Q: How can an antibody grip a surface that mixes charged side chains, which are costly to pull out of water, with greasy and aromatic ones? The target is gas vesicle protein F (gvpF) from Haloferax mediterranei: MSDNLYTYGVIEQEDIELEIDGVAGAERVYTVDYRTLSAVVSDIDTTDPERTDEDVQVHNTVLQHVLEYDGGRTVVPMSFGMAFKNGRTLKGVMRGARRALRSALNDIEGTVELGVKIITSSEGGVSHDAIRADIGDRLSELSINETENDLFSDRLVVNKSYLVARDRRDDFDAAIDTIEEEYGDELTVQYTGPWAPYNFVDIHIGADQQRGR

The starting antibody Fv is: VH: EVQLVESGGGLVKPGGSLRLSCAASGFTFSSYAMSWVRQTPEKRLEWVATISSGGSYTYFPDSVQGRFTISRDNAKNSLYLQMNSLRAEDTAVYYCARQKYYDFWYGYRAFDIWGQGTTVTVSS VL: DIVMTQTPLSLSVTPGQPASISCKSSQSLLHSDGKTYLNWYLQKPGQSPQLLIYEVSNRFSGVPDRFSGSGSGTDFTLKISRVEAEDVGVYYCMQGIHLPYTFGGGTKVEIK

This is the structural model for those sequences.
């Protein structure tokens, strides 16, 4: 095995070792510590992994697993493809990004990302703007932050990502249930997650380090 | 090896119907949104349809809405385009395309794998 | 619909020289999530289109580093730092932010 490490994300210092599928056929995901931080990594034979859709999905699956495993934790996700020659190089990058990583961990502490898509049943007379405003107000009140995603259908009235505190997750779930009950067959709700809050952090490391050597 | 292979193209009269098929191999088909994109004789590319990875969401431009239907059979790794009420302007090479970005959470971004195309000619 | 306008329509380049292709959109391609959904494709003679660049500047797997994308908002550029014979074909930009997805009209690149 080479010394190369593929990086998925950063957590508060914790020893984790999981026998799960990783990028580029890895079968083990584990942590490398740097002070109060741990990088979630797997072994890889290159520092320039091929970006396949299969491995992008594996990357996301690893992040989701770490997010929820053993009671859950805060995860700062990394973009696909951040691989380093060895643990020393990885720790050097973490040292350079330590303040940004700490700030990101603090900003998303104890949170998850939830996805909500809502489709109306037809053009049958229900105002999309009124529905969007009503549902938007109700869900926004239960979230810390939100981002709006593309509407890719005329019937798609909500397509949002929400940053939600874990201790408000049950309230958010209940709001979704209430919306489904109140609107009945007029709406279909797709409610997804939890995800690591990728849409709510702005950290891109590794790519700069590889270019900077 | 990732492959998409289209079939079902041919000559058809205006008002006729055709069903295109796309056989996928070399990847987990059910994990990807899939699209049809056509190339006109003038070499313009036009998006024609998208279906979500599970098949729950389908999308069409106004030019084909109500005439075309997209479907998939994940057990057979197959994508289909049913084209009804065909018009001369539907003449094109039809490509099956895989959406590159099953985004971390939402969306569709680009078409990373394209088939070789199947030709549809609508002519009296 | 978002109109994608490419210039030039065609480009003849001496091998080893740079090439630059412009793509302009009729609306901003910047999404509220902070990402910009602008892609580039190459269709070589007799072949299907192939993805080169996604989200403005990200090279797709296997794409040589002589290809680079840049831009923001409504103005985007694809650059080839040193054109090679294998780069001939038609280049298309595409927006992926709003339905219907739309492509530019294409820029044909030829070797002198």
């Amino acid at each position: 095995m080479s010394d190369n490490l593929y990086t998925y994300g950063v957590i508060e210092q914790e020893d984790i070792e999981l026998e799960i599928d990783g990028v580029a056929g890895a079968e083990r995901v584990y942590t490398v510590d740097y002070r109060t931080l741990s990088a979630v990594v797997s072994d890889i034979d290159t520092t320039d992994p091929e970006r396949t859709d299969e491995d992008v999905q594996v990357h996301n699956t690893v992040l989701q697993h770490v997010l929820e495993y053993d009671g859950g934790r805060t995860v700062v996700p990394m973009s696909f493809g951040m691989a380093f020659k060895n643990g020393r190089t990885l720790k050097g990058v973490m040292r350079g990004a330590r303040r940004a990583l700490r700030s990101a961990l603090n900003d998303i502490e104890g949170t998850v990302e939830l996805g909500v898509k809502i489709i109306t049943s037809s053009e049958g007379g229900v105002s999309h703007d009124a529905i969007r405003a009503d549902i938007g107000d109700r869900l926004s009140e239960l979230s810390i932050n939100e981002t709006e995603n593309d509407l890719f259908s005329d019937r798609l009235v909500v397509n949002k990502s929400y940053l939600v505190a874990r201790d408000r997750r049950d309230d958010f779930d209940a709001a979704i249930d209430t919306i489904e009950e109140e609107y009945g067959d007029e709406l279909t709700v797709q409610y997804t997650g939890p995800w690591a809050p990728y849409n709510f952090v702005d950290i891109h490391i590794g790519a700069d380090q590889q270019r900077g050597r | 090896e990732v492959q998409l292979v289209e079939s079902g193209g041919g000559l058809v009269k205006p008002g006729g119907s055709l069903r295109l098929s796309c056989a996928a191999s070399g990847f987990t088909f059910s994990s990807y949104a899939m699209s049809w994109v056509r190339q006109t004789p003038e070499k313009r590319l036009e998006w024609v349809a998208t279906i979500s990875s599970g098949g729950s969401y389908t999308y069409f431009p106004d030019s084909v809405q109500g005439r075309f239907t997209i479907s998939r059979d994940n057990a057979k790794n197959s994508l289909y385009l049913q084209m009804n009420s065909l018009r001369a302007e539907d003449t094109a090479v039809y490509y099956c395309a895989r959406q590159k970005y099953y985004d971390f959470w939402y969306g569709y971004r680009a078409f990373d794998i394209w088939g070789q195309g199947t030709t549809v000619t609508v002519s009296s | 619909d978002i109109v994608m306008t490419q210039t030039p329509l065609s480009l003849s380049v001496t091998p080893g020289q740079p090439a630059s292709i412009s793509c302009k959109s009729s609306q901003s391609l910047l999404h509220s999530d902070g990402k910009t959904y602008l892609n580039w494709y190459l269709q070589k003679p007799g072949q299907s289109p192939q993805l080169l660049i996604y989200e403005v500047s990200n090279r797709f797997s296997g794409v040589p580093d002589r290809f680079s994308g840049s831009g923001s908002g409504t103005d985007f550029t694809l650059k080839i730092s040193r054109v090679e014979a294998e780069d001939v074909g038609v280049y298309y930009c595409m927006q992926g932010i709003h339905l219907p997805y739309t492509f530019g009209g294409g820029t044909k690149v030829e070797i002198k």

A: It needs to match both shape and charge. Every structure and verdict here comes from computer prediction, with no laboratory measurement behind it. Numbering is sequential along each chain, and residues not marked heavy or light are the target's.

Q: The start has no reliable pose to show contacts. Tell me plainly whether heavy Ser35 to His, heavy Gln99 to His, light Leu30 to Tyr and light Glu55 to Tyr together help or harm binding.

A: They help, in the prediction, and this mutant becomes the parent sequence. Heavy His99 rests against Phe152, while light Tyr30 hydrogen-bonds to Asn60 and lies against Ser79 and Tyr198. Light Tyr55 grazes Arg51, and heavy His35 makes no lasting contact. The added rings may supply packing, though no single mutation can take credit.

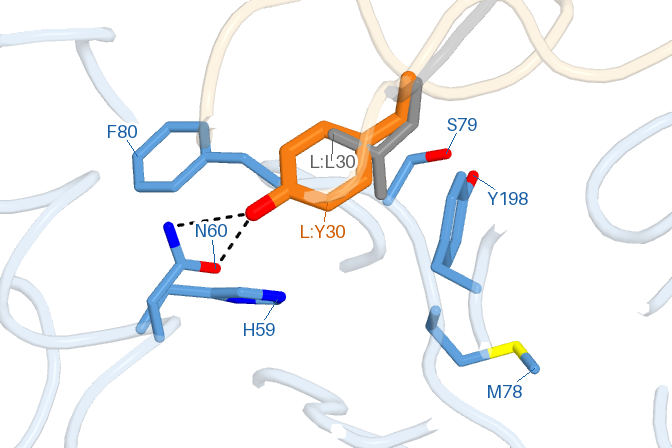
Light Leu30 (gray, overlaid on the new pose) to Tyr (orange), with target Asn60, Ser79 and Tyr198 (blue). These views use one predicted model apiece and draw its polar contacts as dashes; the discussion ignores those that don't recur across predictions.

Q: Light Gly34 brushes target Arg51, Val56 and Asn60. With light Gly34 to Asn, is binding tightened or loosened?

A: Probably loosened, by the look of the prediction. No dependable pose remains to explain why, and the parent sequence stays.

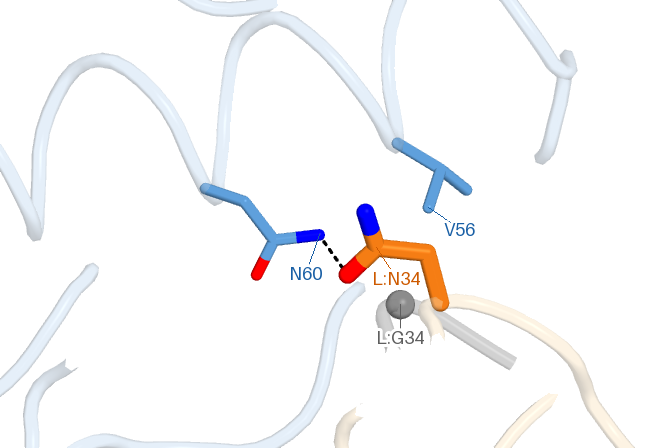
Light Gly34 to Asn, with target Val56 and Asn60.

Q: Light Ser32 hydrogen-bonds to Glu113 and Asn199 and leans on Tyr198. Does light Ser32 to Asn, together with light Gly34 to Asn, give the target a stronger partner?

A: No, a weaker one is predicted, again without a trustworthy pose. Disturbing the serine's bonds may contribute.

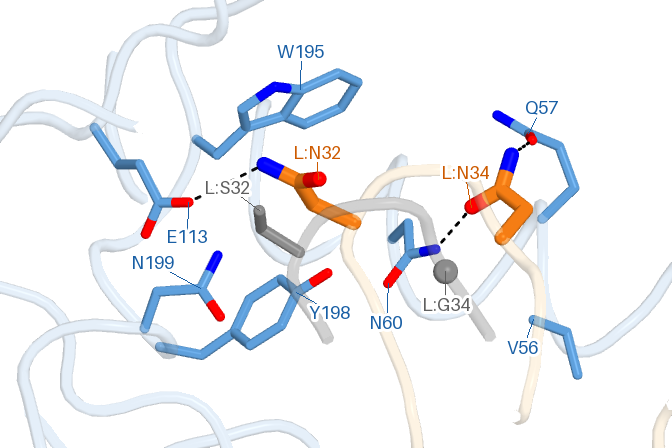
Light Ser32 to Asn and Gly34 to Asn, with target Asn60, Glu113 and Asn199.

Q: The next mutant combines light Ser28 to Arg, Asp33 to Tyr, Gly34 to Asn and Leu99 to Arg. The serine hydrogen-bonds to Ser79, the aspartate has no steady partner, the glycine only skims the target, and the leucine meets Asp150. Is it an upgrade?

A: Yes, a large predicted upgrade, and the new parent sequence. Light Arg99 forms a salt bridge with Asp150. Light Tyr33 packs against Trp195, its backbone bonding to Asn60. Light Arg28 and Asn34 make only glancing contacts, and light Ser26 and Tyr30 lose hydrogen bonds. Charge pairing and aromatic packing plausibly outweigh those losses.

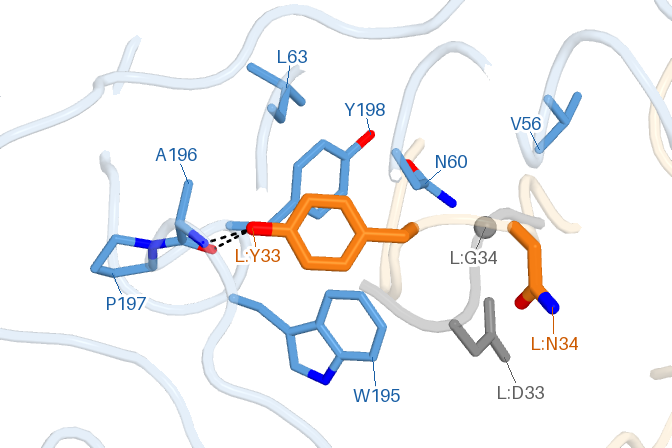
Light Gly34 to Asn and Asp33 to Tyr, with target Asn60, Trp195 and Tyr198.

Q: Light Val56 sits against Arg51. Is light Val56 to Trp neutral for binding?

A: No, it's predicted to be highly detrimental, so valine stays. Tryptophan reaches target Arg51, Thr52 and Val56, and hydrogen bonds appear elsewhere. These contacts don't explain the drop, although the bulky ring may strain the fit.

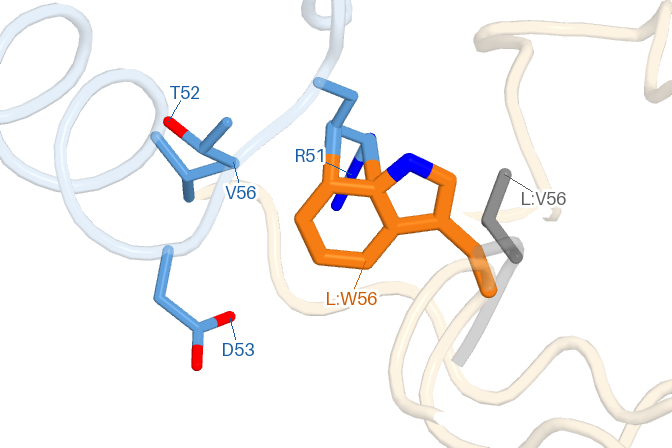
Light Val56 to Trp, with target Arg51, Thr52 and Val56.

Q: Light Lys35 has no stable contact, and light Thr36 just reaches Arg51. Do light Lys35 to Glu and Thr36 to Asp help or harm?

A: Neither, really, as modelled, so they are set aside. Light Asp36 forms a salt bridge with Arg51 and light Glu35 grazes Lys117, but light Ser57 loses its bond to Arg51's backbone. The gain and loss may cancel.

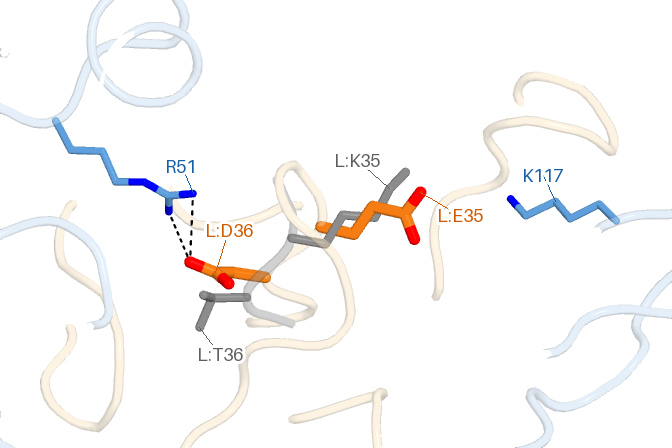
Light Thr36 to Asp and Lys35 to Glu, with target Arg51 and Lys117.

Q: Heavy Tyr108 holds no part of the target, and light Ser32 now only brushes Asn199. With heavy Tyr108 to His and light Ser32 to Gln, is binding tightened or loosened?

A: Seemingly neither, by prediction, and the parent sequence stands. Heavy His108 stays unengaged. Light Gln32 hydrogen-bonds to Ser161 and, through its backbone, Asn199, but heavy Trp105 comes off Ile119, perhaps offsetting that.

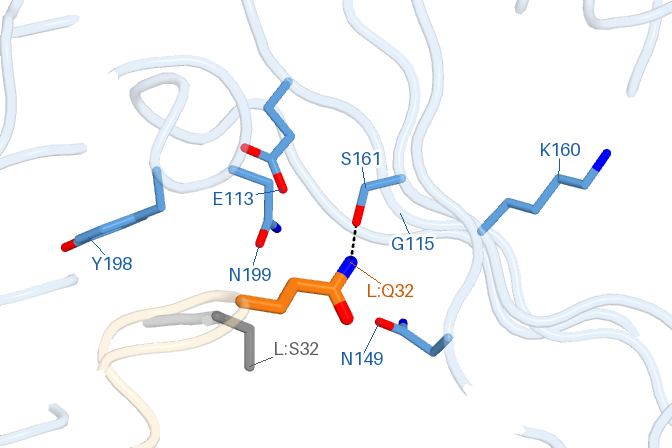
Light Ser32 to Gln, with target Ser161 and Asn199.

Q: Light Asn58, in CDR-L2, lacks a steady contact. Could you check whether light Asn58 to Lys makes a stronger partner?

A: Yes, a slightly stronger one is predicted, and it carries forward. The lysine forms a salt bridge with Asp53, while light Ser57 loses its bond to Arg51, which may limit the gain.

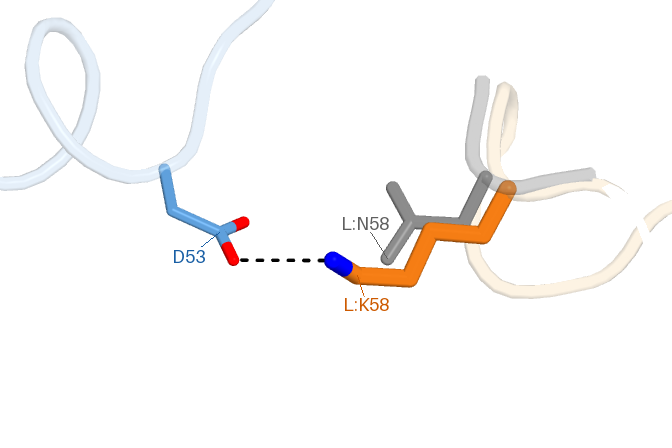
Light Asn58 to Lys, with target Asp53.

Q: Heavy Ser53 shares a backbone hydrogen bond with Phe152. Heavy Tyr57 bonds to Arg132 and Leu156 and lies along Leu151, Ser153 and Asp154. Light Ser32 bonds to Asn199. Is heavy Ser53 to Met, with heavy Tyr57 to Leu and light Ser32 to Tyr, an upgrade?

A: No, a large predicted downgrade, with no reliable pose, and it is dropped. Leucine lacks tyrosine's ring and hydroxyl, and larger residues may crowd the serine sites, but these effects can't be separated.

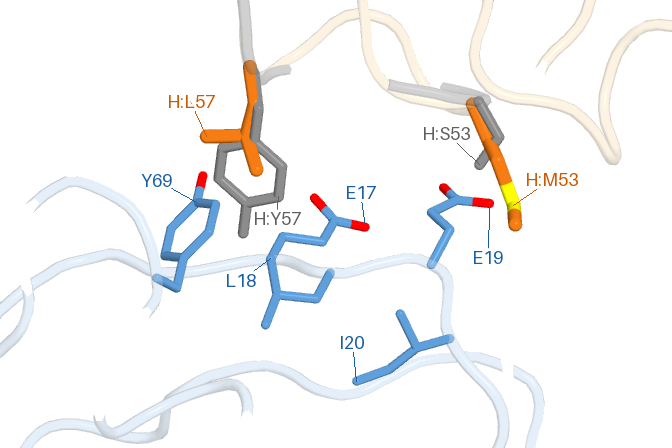
Heavy Tyr57 to Leu and Ser53 to Met, the old binder overlaid on the new pose, with target Glu17, Glu19 and Tyr69.

Q: Heavy Gly107, in CDR-H3, makes no consistent contact. Is heavy Gly107 to Asp neutral?

A: No, it's computed to be beneficial, and joins the parent sequence. The aspartate presses against Phe152, and light Ser32 regains its bond to Glu113, though heavy Tyr106 loses its bond to Gln190. With no salt bridge to the target, packing or loop shape is the likelier cause.

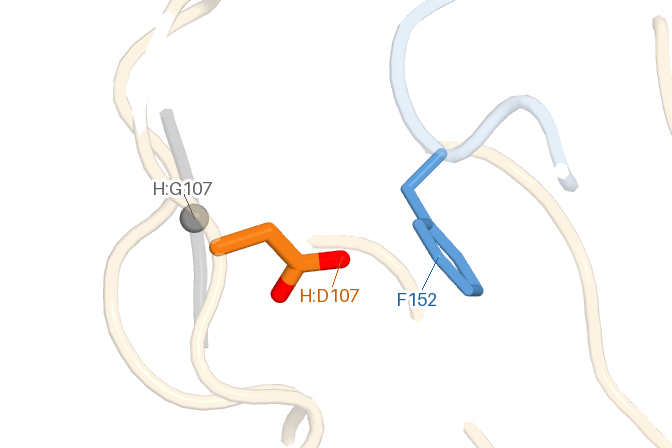
Heavy Gly107 to Asp, with target Phe152.

Q: Heavy Lys100 and Ile113 have no lasting contacts, while light Lys35 sits near the similarly charged Lys117. Do heavy Lys100 to Thr, heavy Ile113 to Val and light Lys35 to Glu help or harm?

A: Neither, really, in the prediction, and none is kept. Both heavy positions remain unengaged, and light Glu35 merely skims Arg51. The repulsion between the lysines may cost little.

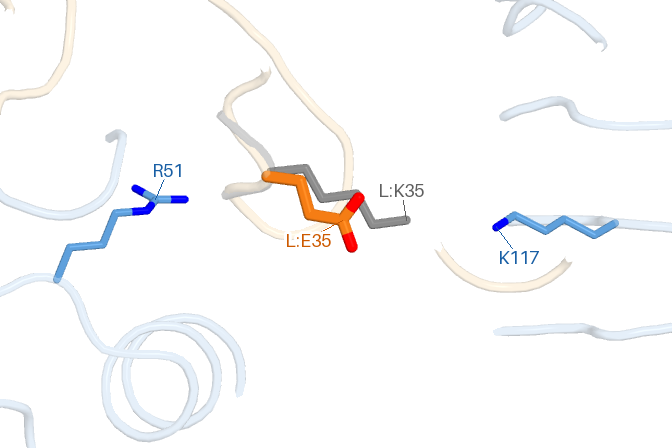
Light Lys35 to Glu, with target Arg51 and Lys117.

Q: Heavy Tyr106 and Tyr108 lack steady partners, and light Ser32 bonds to Glu113 and Asn199. With heavy Tyr106 to Lys, heavy Tyr108 to His and light Ser32 to Asn, is binding tightened or loosened?

A: Slightly loosened, as modelled, so the parent sequence stays. Heavy Lys106 grazes Asp53, heavy His108 finds no partner, and light Asn32 bonds to Ser161 and Asn199. Heavy Asp107 leaves Phe152 and heavy Ser53 loses its bond to Asp154, which may explain the dip.

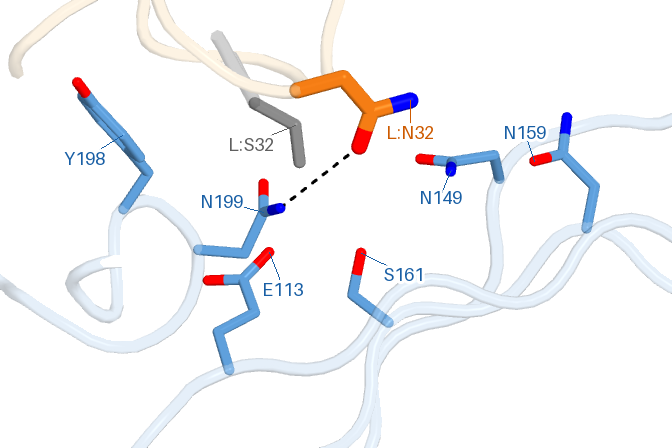
Light Ser32 to Asn, with target Glu113, Ser161 and Asn199.

Q: Light Asn34 now hydrogen-bonds to Arg51, Asn60 and the backbone of Phe80, and nestles against Phe80. Does light Asn34 to Gly give a stronger partner?

A: No, a weaker one is predicted, so asparagine stays. Glycine keeps only its backbone bond to Arg51. Since asparagine looks unfavorable in the earlier parent sequence, its value probably depends on the surrounding loop positioning its amide.

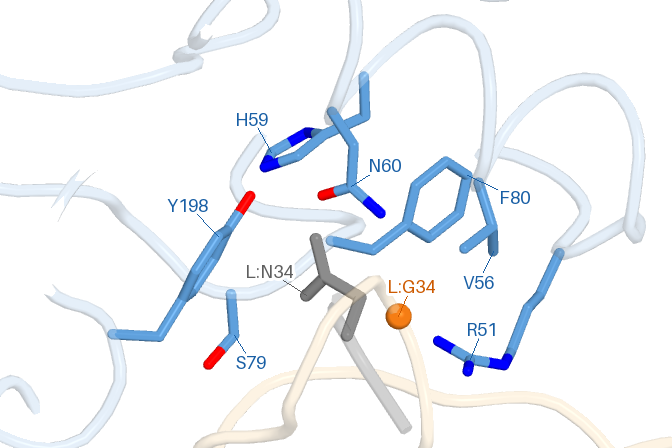
Light Asn34 to Gly, with target Arg51, Asn60 and Phe80.

Q: Heavy Ile113 still has no firm contact. Is heavy Ile113 to Val alone an upgrade?

A: No, more of a predicted sidegrade, and it isn't adopted. Valine doesn't engage the target either, so the missing carbon presumably matters little.

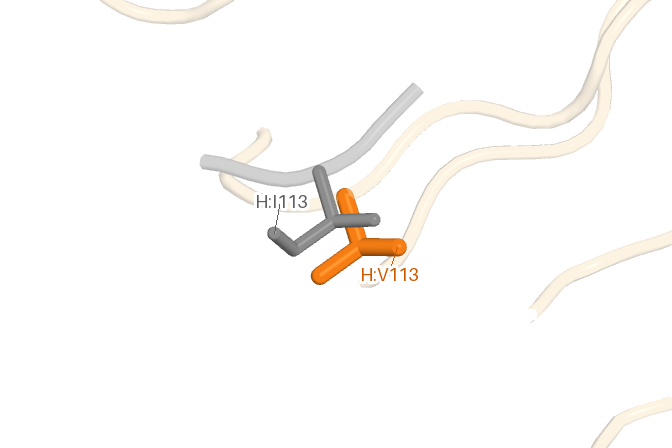
Heavy Ile113 to Val, with no target residue near enough to draw.

Q: Heavy Tyr59, in CDR-H2, rests on Asp150 and hydrogen-bonds to Leu151's backbone. Is heavy Tyr59 to Trp neutral?

A: No, it's predicted to be severely detrimental. Tryptophan covers Asp150, Leu151 and Phe152 but gives up the hydrogen bond, and heavy Tyr57 loses its hold on Ser153, Asp154 and Leu156. The larger ring probably displaces its neighbor.

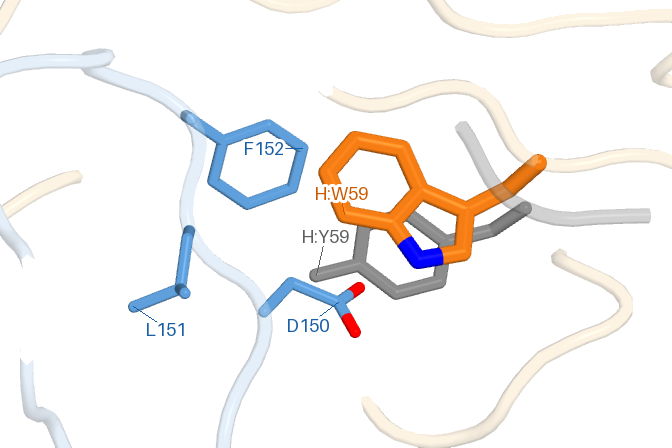
Heavy Tyr59 to Trp, with target Asp150, Leu151 and Phe152.

Q: Which design comes out best?

A: The parent sequence with heavy His35, His99 and Asp107, and light Arg28, Tyr30, Tyr33, Asn34, Tyr55, Lys58 and Arg99. Its predicted binding is far better than the start's, with moderate confidence in the interface: VH: EVQLVESGGGLVKPGGSLRLSCAASGFTFSSYAMHWVRQTPEKRLEWVATISSGGSYTYFPDSVQGRFTISRDNAKNSLYLQMNSLRAEDTAVYYCARHKYYDFWYDYRAFDIWGQGTTVTVSS VL: DIVMTQTPLSLSVTPGQPASISCKSSQRLYHSYNKTYLNWYLQKPGQSPQLLIYYVSKRFSGVPDRFSGSGSGTDFTLKISRVEAEDVGVYYCMQGIHRPYTFGGGTKVEIK

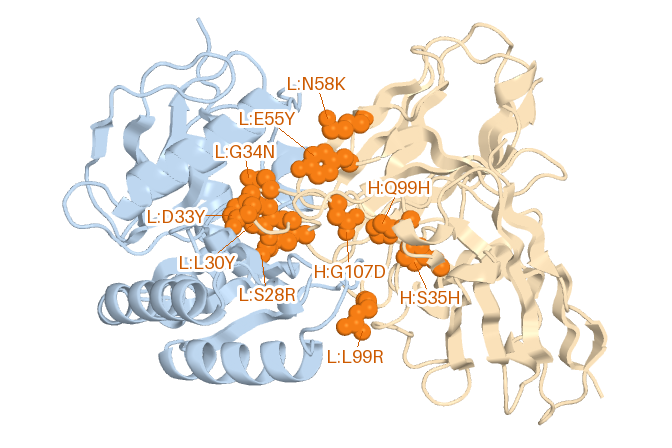
The final complex, target pale blue and binder pale orange, with mutated side chains as orange spheres.

Q: What does this target want from a binder?

A: The predictions favor enclosing Phe152 with heavy Ala33, Thr50, His99, Tyr102, Asp107 and Arg109, while serines and glycines at heavy 52 to 56 hydrogen-bond to Asp154. They favor tyrosines at heavy 57 and 59, which both pack and bond to the target's backbone, and the aromatic heavy Phe104 and Trp105 cover Ile119.

In the light chain, they favor tyrosines at 30 and 33 against target Tyr198 and Trp195, a small polar residue at 32, asparagine at 34 within the remodelled loop, and positive charges at 58 and 99 facing target Asp53 and Asp150. They disfavor tryptophan at light 56 or heavy 59, and give little reward for new polar contacts that come at the expense of existing ones.